Nanobody changes against a Natrialbaceae response regulator receiver protein

Target, the response regulator receiver protein: MSTFTHQCSAVEPVDILFVEDNPHDVTLLRDAFESVVSDRETRLHAVVSGSDAMSFLCRSVESDSDSPPNFVLLDLNLPSYGGTEILEAITAVPQLRRLPIVVLSGSDDRSDIARCYEGYANAYLTKPSDLDEFISLVETIDRFWFTQATLPSASI

Starting nanobody, numbered sequentially along the chain: QVQLQESGGGLVQAGGSLRLSCATSTHSLSSYTMAWFRQAPGKEREFVAVLDGSDGSTDYANSVKNRFTISRDNAKNTVYLQMNSLKPEDTAVYYCAASRLFGFFRDVRDFANWGQGTQVTVSS

Computed backbone of the complex, before any changes:
Amino acid sequence: MSTFTHQCSAVEPVDILFVEDNPHDVTLLRDAFESVVSDRETRLHAVVSGSDAMSFLCRSVESDSDSPPNFVLLDLNLPSYGGTEILEAITAVPQLRRLPIVVLSGSDDRSDIARCYEGYANAYLTKPSDLDEFISLVETIDRFWFTQATLPSASI
Amino acid sequence: QVQLQESGGGLVQAGGSLRLSCATSTHSLSSYTMAWFRQAPGKEREFVAVLDGSDGSTDYANSVKNRFTISRDNAKNTVYLQMNSLKPEDTAVYYCAASRLFGFFRDVRDFANWGQGTQVTVSS
Repeated sequence: MSTFTHQCSAVEPVDILFVEDNPHDVTLLRDAFESVVSDRETRLHAVVSGSDAMSFLCRSVESDSDSPPNFVLLDLNLPSYGGTEILEAITAVPQLRRLPIVVLSGSDDRSDIARCYEGYANAYLTKPSDLDEFISLVETIDRFWFTQATLPSASI
Repeated sequence: QVQLQESGGGLVQAGGSLRLSCATSTHSLSSYTMAWFRQAPGKEREFVAVLDGSDGSTDYANSVKNRFTISRDNAKNTVYLQMNSLKPEDTAVYYCAASRLFGFFRDVRDFANWGQGTQVTVSS
């Protein structure tokens, strides 16, 4: 008796940390990820502040049951701290330096853009304002970051 | 994960000194950021001191700066808190904490591994 095994391309899930204090934007991003067909499973983790983001990163690398993020979306417009402070804090941790960090911002100020790249942001993108724009963003991220690029391991 | 056990607490007169120890189960203490926190009755657990395992650098809460010293003995896999010029305000349960990430973390939520605590009481 013979069996045929179907060899599928097994691709690890992407654990995304979204740093965003506006719950409407979190909902839009979550809806956009649910709308886009991807070869990879995505799991979206939203936190509302830079201190929450750092605490999440610290705890996830020590958890047996939670997967650490391997992709970060960072909204610069956080009410308590500038996004550049959190960007710098994450990249100052040697074990987190490999994390891709994509910044979302409504600002086209050249000094803000330069500061983010100097702080080791991997991209600076225009923040979407409605569901269609969020879907377009997610399609772009999926096509480049999740399909064409090879993400680093979440393990430290 | 790493297991932590504090010792060396006790009753001490104001102006006195005490050294706390945190025995760790790790074979590589330098792979961890180690910290001390304390919790006074009716208060939240608060940061005291941190030691970055990668380079041995340290940082302190303002209330204990120049009185307390965090240190380690990598051969014994033990972290210490030397507490000098003790005040009644230093009365608390002292906790050792560990993180696998390197940095001067000061938030309770930045640490997943904790000891059971040791009581320090400073009498006036």

All structures and changes in binding described here are computed predictions, not measurements.

1. Would dropping L101E from the panel mean missing a better binder? Prediction: No, binding declines sharply against the parent sequence, meaning the best design so far, which here is the starting one. The binder's L101, in its CDR3 loop, rests against target C58, V61, V93, Q95 and L96. Glutamate would put a charge into this largely nonpolar patch, which probably explains why the candidate has no reliable pose. L101 stays.

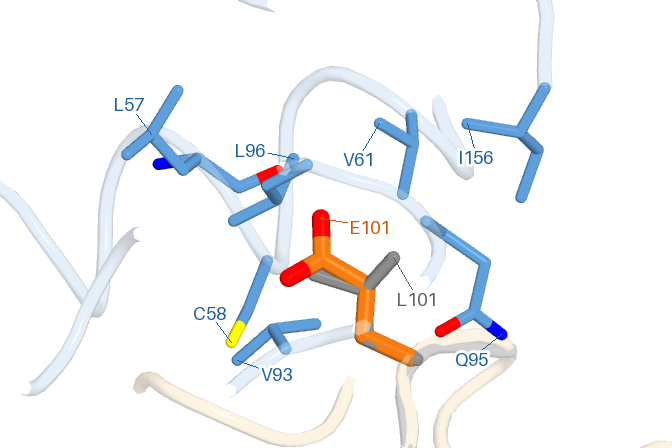
L101E is overlaid on the parent pose near target C58, V61, V93 and L96, with the old side chain gray, the new one orange and target residues blue. Only one of the repeated predictions is pictured each time, with dashes for its possible hydrogen bonds; the discussion ignores those that don't recur across predictions.

2. If we introduce R109S/A112H, should we expect the binder to improve? Prediction: No, expect a large decline. In the parent's CDR3, R109 forms a salt bridge with target D52, and A112 lies against target E62. Serine cannot supply that positive charge, and histidine needs more room than alanine. Either could matter, but the candidate cannot be placed with confidence, and neither change is kept.

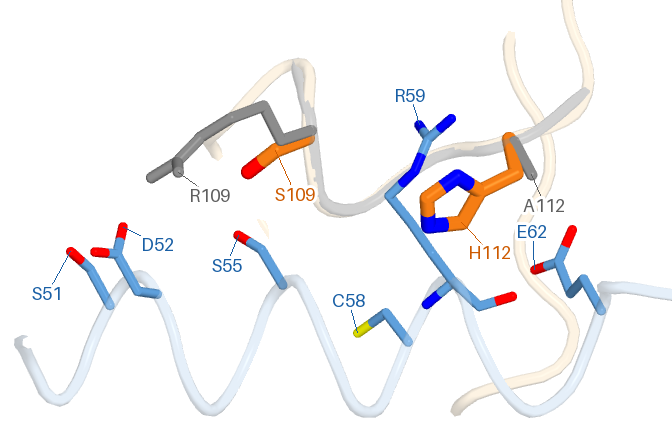
R109S/A112H is overlaid on the parent pose near target D52, R59 and E62.

3. Does F105L help or hurt? Prediction: It hurts badly. F105, also in the binder's CDR3, covers target M54, C58 and V93. Leucine is still hydrophobic, yet it yields no dependable pose. The likely inference is that this surface needs the reach or flat face of the aromatic ring. The parent sequence keeps F105.

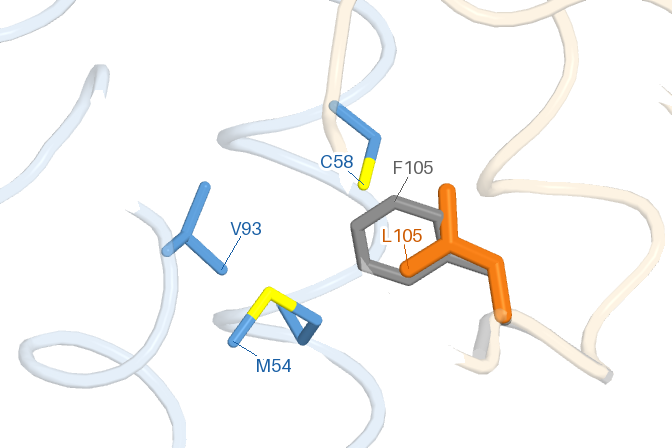
F105L is overlaid on the parent pose beside target M54, C58 and V93.

4. How does A112V affect the thermodynamic favourability of binding? Prediction: It goes up. The binder's A112 touches only target E62, whereas valine reaches both R59 and E62 on the same helix. Its extra methyl groups plausibly fit against the carbon stems of these long, charged side chains. The gain comes even though the backbone of binder F111 loses its hydrogen bond to target R59. A112V enters the parent sequence.

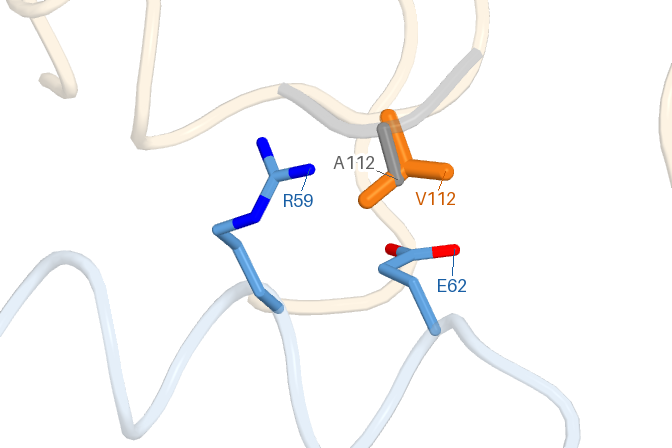
A112V is shown with target R59 and E62.

5. What consequence does L101S/F111W have for binding to the target? Prediction: Binding becomes much weaker. Small, polar serine replaces the binder leucine that fills the patch around target C58, V61 and V93, while F111 in CDR3 only grazes target R59. No trustworthy pose emerges. Lost leucine packing is the likelier cause, though this pair cannot separate the two changes. The parent sequence is unchanged.

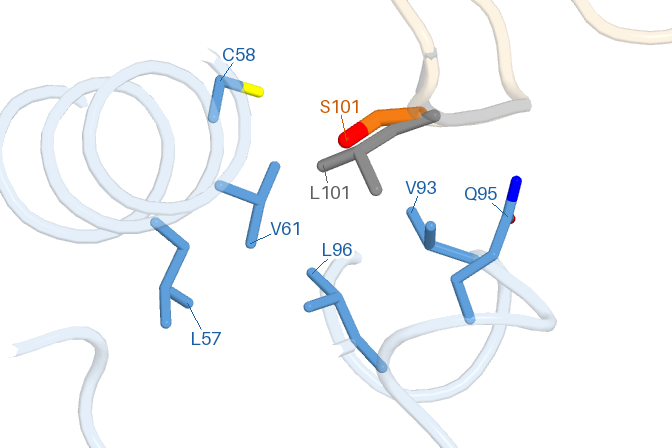
L101S is overlaid on the parent pose among target C58, V61, V93 and L96.

6. Is the S99T/D110Y variant predicted to bind the target more strongly? Prediction: Yes, it appears to. In CDR3, S99 hydrogen-bonds to target E62, while threonine only brushes C58 and E62. Binder D110 hydrogen-bonds to target S55 and touches C58, while tyrosine spreads across S51, M54, S55 and C58.

Elsewhere, binder L101 reaches target L57 and binder V112 reaches C58, which binder F105 leaves. Binder R109 trades packing on target S55 for a hydrogen bond to S51. Broader coverage of the helix may explain the gain, but neither change is tested alone. Both are carried forward.

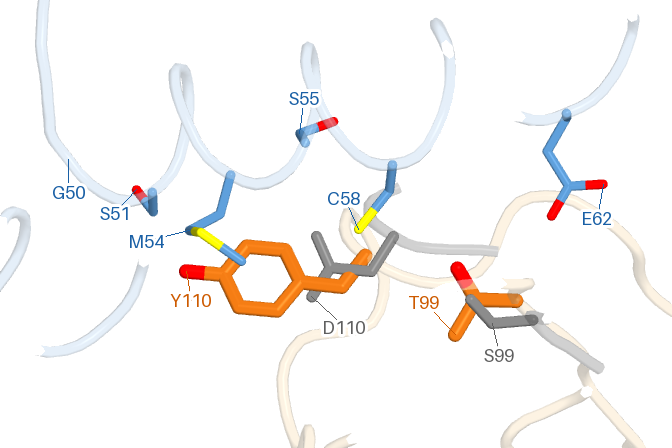
S99T/D110Y is shown with target S51, M54, S55, C58 and E62.

7. Would leaving out R100H/L101F mean missing a better binder? Prediction: No, binding falls steeply. The backbone of binder R100, in CDR3, hydrogen-bonds to target E62 and Q95. Histidine contacts C58 and bonds to E62, but loses the link to Q95. Phenylalanine at binder position 101 also leaves target Q95 and picks up M54.

The pose shifts, bringing binder R109 toward target E85 and A89, and binder Y110 onto A89. Binder F102, F105 and R109 lose their contacts with target P94, M54 and S51, respectively. The new rings may lever the loop out of place, and neither is kept.

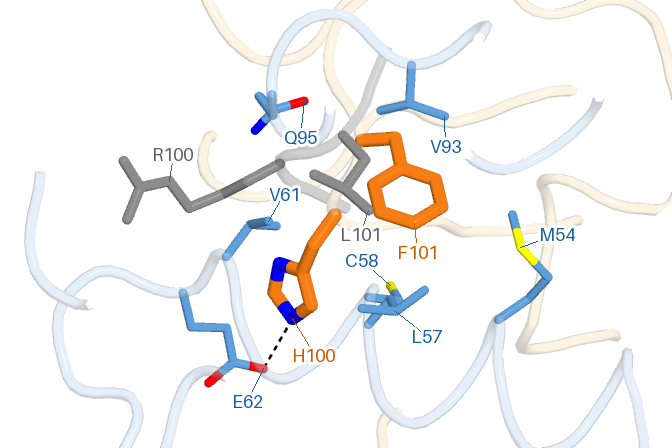
R100H/L101F is shown with target M54, C58, V61, E62 and Q95.

8. If we introduce Y110D/F111W, should we expect the binder to improve? Prediction: Yes, improvement is expected. Restoring the binder's original aspartate gives up tyrosine's packing on target S51, M54 and S55, leaving C58. Tryptophan, like the phenylalanine before it, only skims target R59.

Binder T99 now hydrogen-bonds to target E62, and binder R100 exchanges packing on E62 for a salt bridge. Binder F105 moves from target M54 back to C58, and binder L101 leaves target L57. The changed residues' own contacts do not explain the gain, so the loop may simply sit better against E62. Both changes are kept, and the parent sequence now carries S99T/F111W/A112V. Since this parent already tolerates W111, serine looks more clearly responsible for the loss in candidate 5.

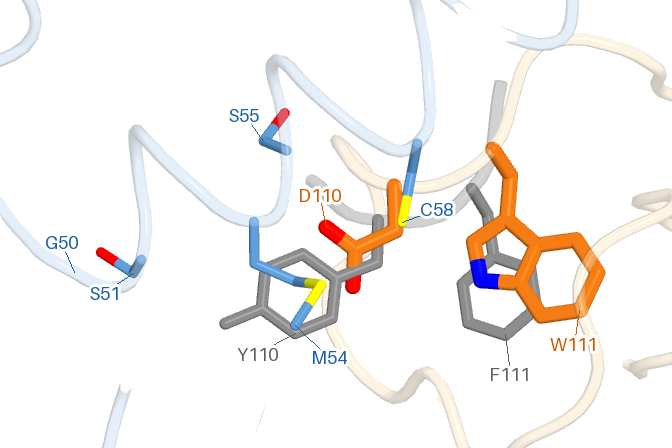
Y110D/F111W is shown with target S51, M54, S55 and C58.

9. Does F105I help or hurt? Prediction: It hurts severely. In this parent, binder F105 lies on target C58 and V93. Isoleucine, like leucine earlier, leaves the complex without a convincing pose. Both are isolated changes, which strengthens the inference that a shorter aliphatic side chain cannot stand in for the ring. F105 remains.

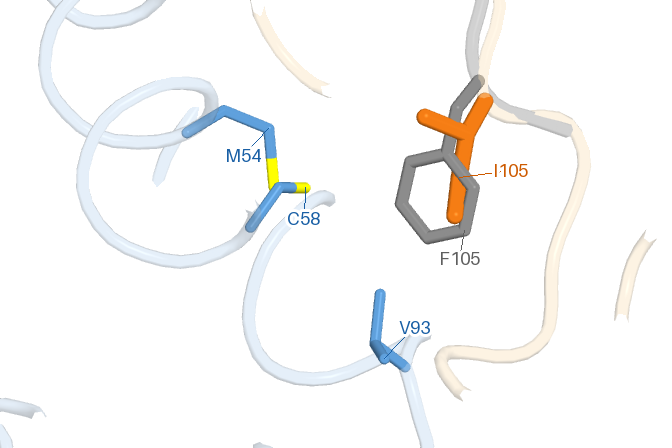
F105I is overlaid on the parent pose beside target M54, C58 and V93.

10. How does F102W/R109M affect the thermodynamic favourability of binding? Prediction: It goes down. At CDR3 position 102, tryptophan keeps phenylalanine's packing on target P94 and Q95 and its backbone hydrogen bond to Q95. Methionine at binder position 109 keeps a backbone bond to target R59, but loses arginine's hydrogen bond to S51 and salt bridge with D52. Those polar losses are the more apparent explanation, although a cost from tryptophan cannot be excluded. The parent sequence stands.

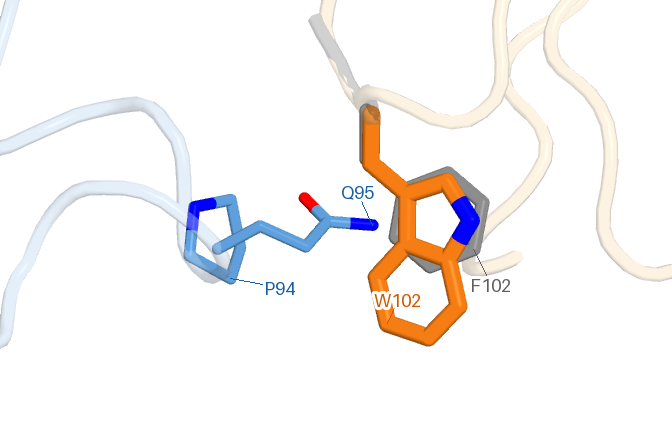
F102W is shown with target P94 and Q95.

11. What consequence does R100Y/R109L have for binding? Prediction: Binding becomes far weaker. Binder R100 forms a salt bridge with target E62, hydrogen-bonds to the backbone of V61 and touches I156, while binder R109 pairs with target D52. Neither tyrosine nor leucine can offer a positive charge to these acidic residues, a plausible reason why no reliable pose is found. Both arginines are retained.

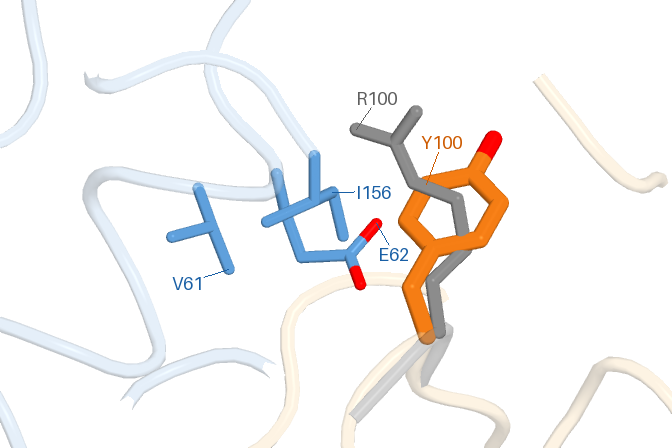
R100Y is overlaid on the parent pose near target V61, E62 and I156.

12. Is the R100E/D110W variant predicted to bind more strongly? Prediction: No, it appears to bind much more weakly. Glutamate at binder position 100 would turn the attraction to target E62 into repulsion. Tryptophan adds bulk where binder D110 meets target C58. The pose is uncertain, but because tyrosine was accommodated at 110, the charge reversal is the stronger suspect. Neither change goes forward.

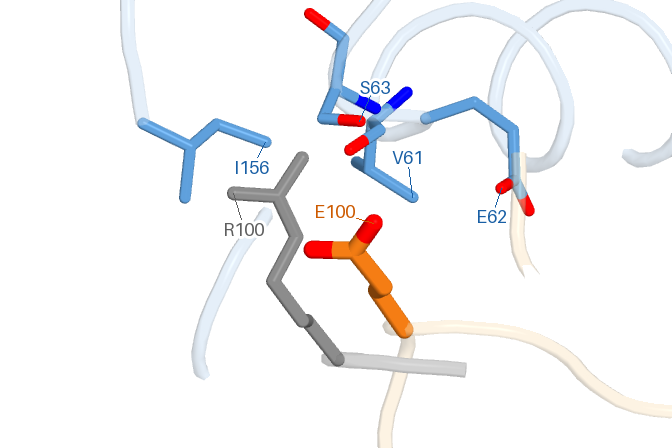
R100E is shown with target V61, E62, S63 and I156.

13. Would dropping R109Q/D110V mean missing a better binder? Prediction: No, binding declines greatly. Glutamine loses binder R109's links to target S51, D52 and R59, making a backbone hydrogen bond to S55 instead. Valine at binder position 110 touches target M54 in place of C58, and binder F105 makes the same switch. Binder R100 also loses its salt bridge with target E62 and its contact with I156. The pair seems to loosen both charged anchors, and the parent sequence stays as it is.

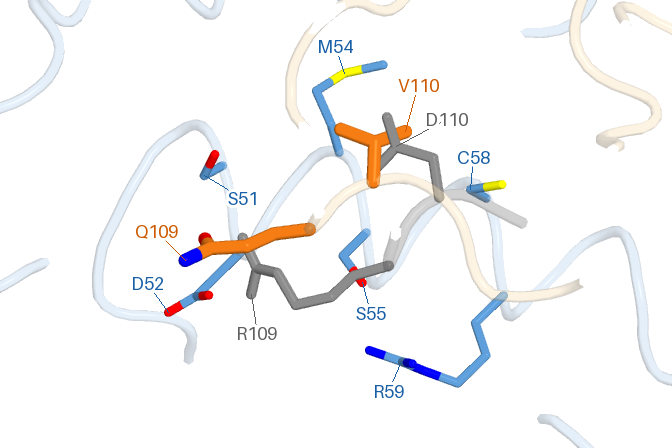
R109Q/D110V is shown with target S51, D52, M54, S55, C58 and R59.

14. If we introduce L101I/R109G, should we expect an improvement? Prediction: No, expect a steep decline. Isoleucine branches closer to the backbone than binder L101 and may fit differently against target C58, V61, V93 and Q95. Glycine removes the binder side chain that reaches target S51 and D52, and adds flexibility to the loop. With two changes and no dependable pose, the cost of isoleucine itself is unknown. Neither is adopted.

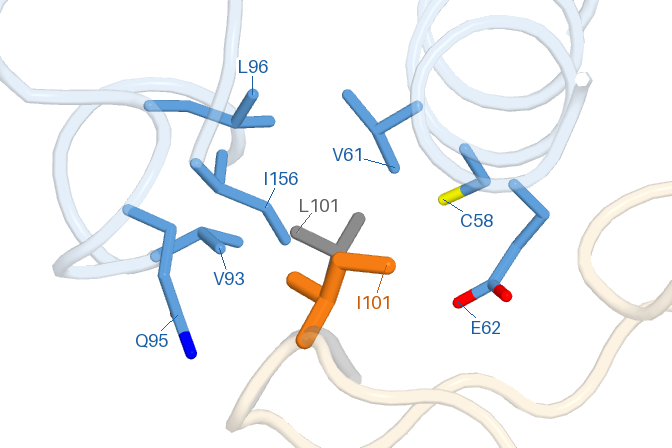
L101I is overlaid on the parent pose among target C58, V61, V93 and Q95.

15. Does F102Y help or hurt? Prediction: Neither, as binding is about the same. Tyrosine preserves binder F102's packing on target P94 and Q95, along with the backbone hydrogen bond to Q95. The ring presumably does the same job, and the added hydroxyl finds no new partner. The parent sequence keeps F102.

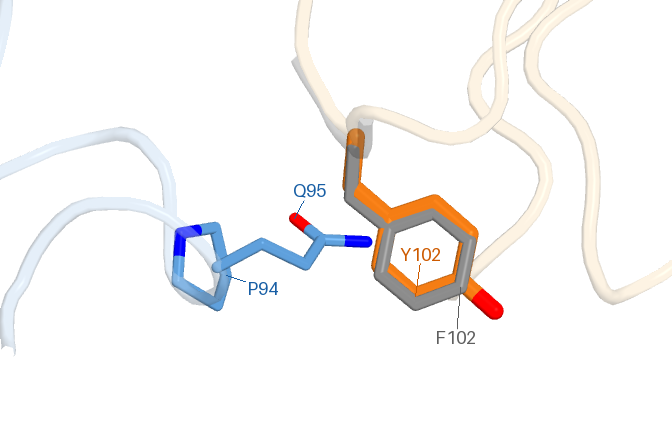
F102Y is shown with target P94 and Q95.

16. How does L101R/F102V affect the thermodynamic favourability of binding? Prediction: It goes down sharply. Arginine brings a long, charged side chain to the binder's contact with target C58, V61 and V93. Valine removes the binder ring that lies over target P94 and Q95. The candidate cannot be confidently positioned, perhaps because neighbouring nonpolar contacts are disturbed together. It is set aside.

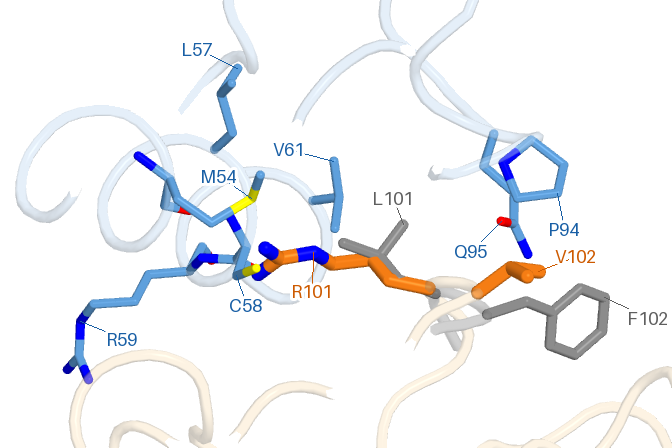
L101R/F102V is overlaid on the parent pose near target C58, V61, P94 and Q95.

17. What consequence does L101W/F102R have for binding? Prediction: Binding becomes much weaker. Tryptophan is hydrophobic, but may be too large for binder L101's place between target C58, V61 and V93. Arginine substitutes a flexible, charged chain for the binder ring on target P94 and Q95. No credible pose results, and the effects cannot be separated. The parent sequence is retained.

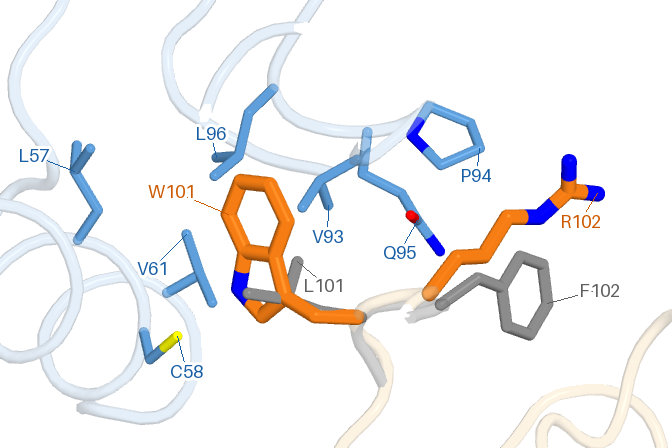
L101W/F102R is overlaid on the parent pose near target C58, V61, V93, P94 and Q95.

The best design overall is candidate 8, which differs from the start by S99T/F111W/A112V. It is predicted to bind far better than the starting nanobody, and its interface is modelled with confidence.

Final sequence: QVQLQESGGGLVQAGGSLRLSCATSTHSLSSYTMAWFRQAPGKEREFVAVLDGSDGSTDYANSVKNRFTISRDNAKNTVYLQMNSLKPEDTAVYYCAATRLFGFFRDVRDWVNWGQGTQVTVSS

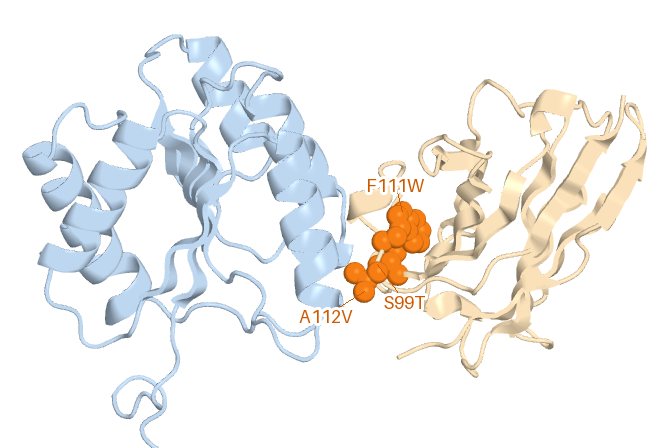
The final complex is shown with the target pale blue, the binder pale orange and the side chains that differ from the start as orange spheres.

For this target, the predictions favor a CDR3 that combines a nonpolar centre with two positively charged anchors. In the centre, they favor leucine at binder position 101 against target C58, V61 and V93, phenylalanine at 105 against C58 and V93, and phenylalanine or tyrosine at 102 over P94 and Q95. The anchors are binder R100, paired with target E62, and binder R109, reaching target S51 and D52. Every candidate that replaces either arginine fares worse, although each also carries a second change.

Around this core, the predictions favor valine at binder position 112 against target R59 and E62, the only improvement traced to a single change. Binder T99 and N113 supply hydrogen bonds to target E62. Binder position 110 accommodates aspartate or tyrosine, and the best design pairs aspartate with W111, whose individual contribution is unresolved.

The predictions argue most directly against a negative charge at binder position 101 and against leucine or isoleucine at 105. With less certainty, because the changes come in pairs, they also discourage other replacements for L101, a nonaromatic residue at 102, and the loss of either arginine.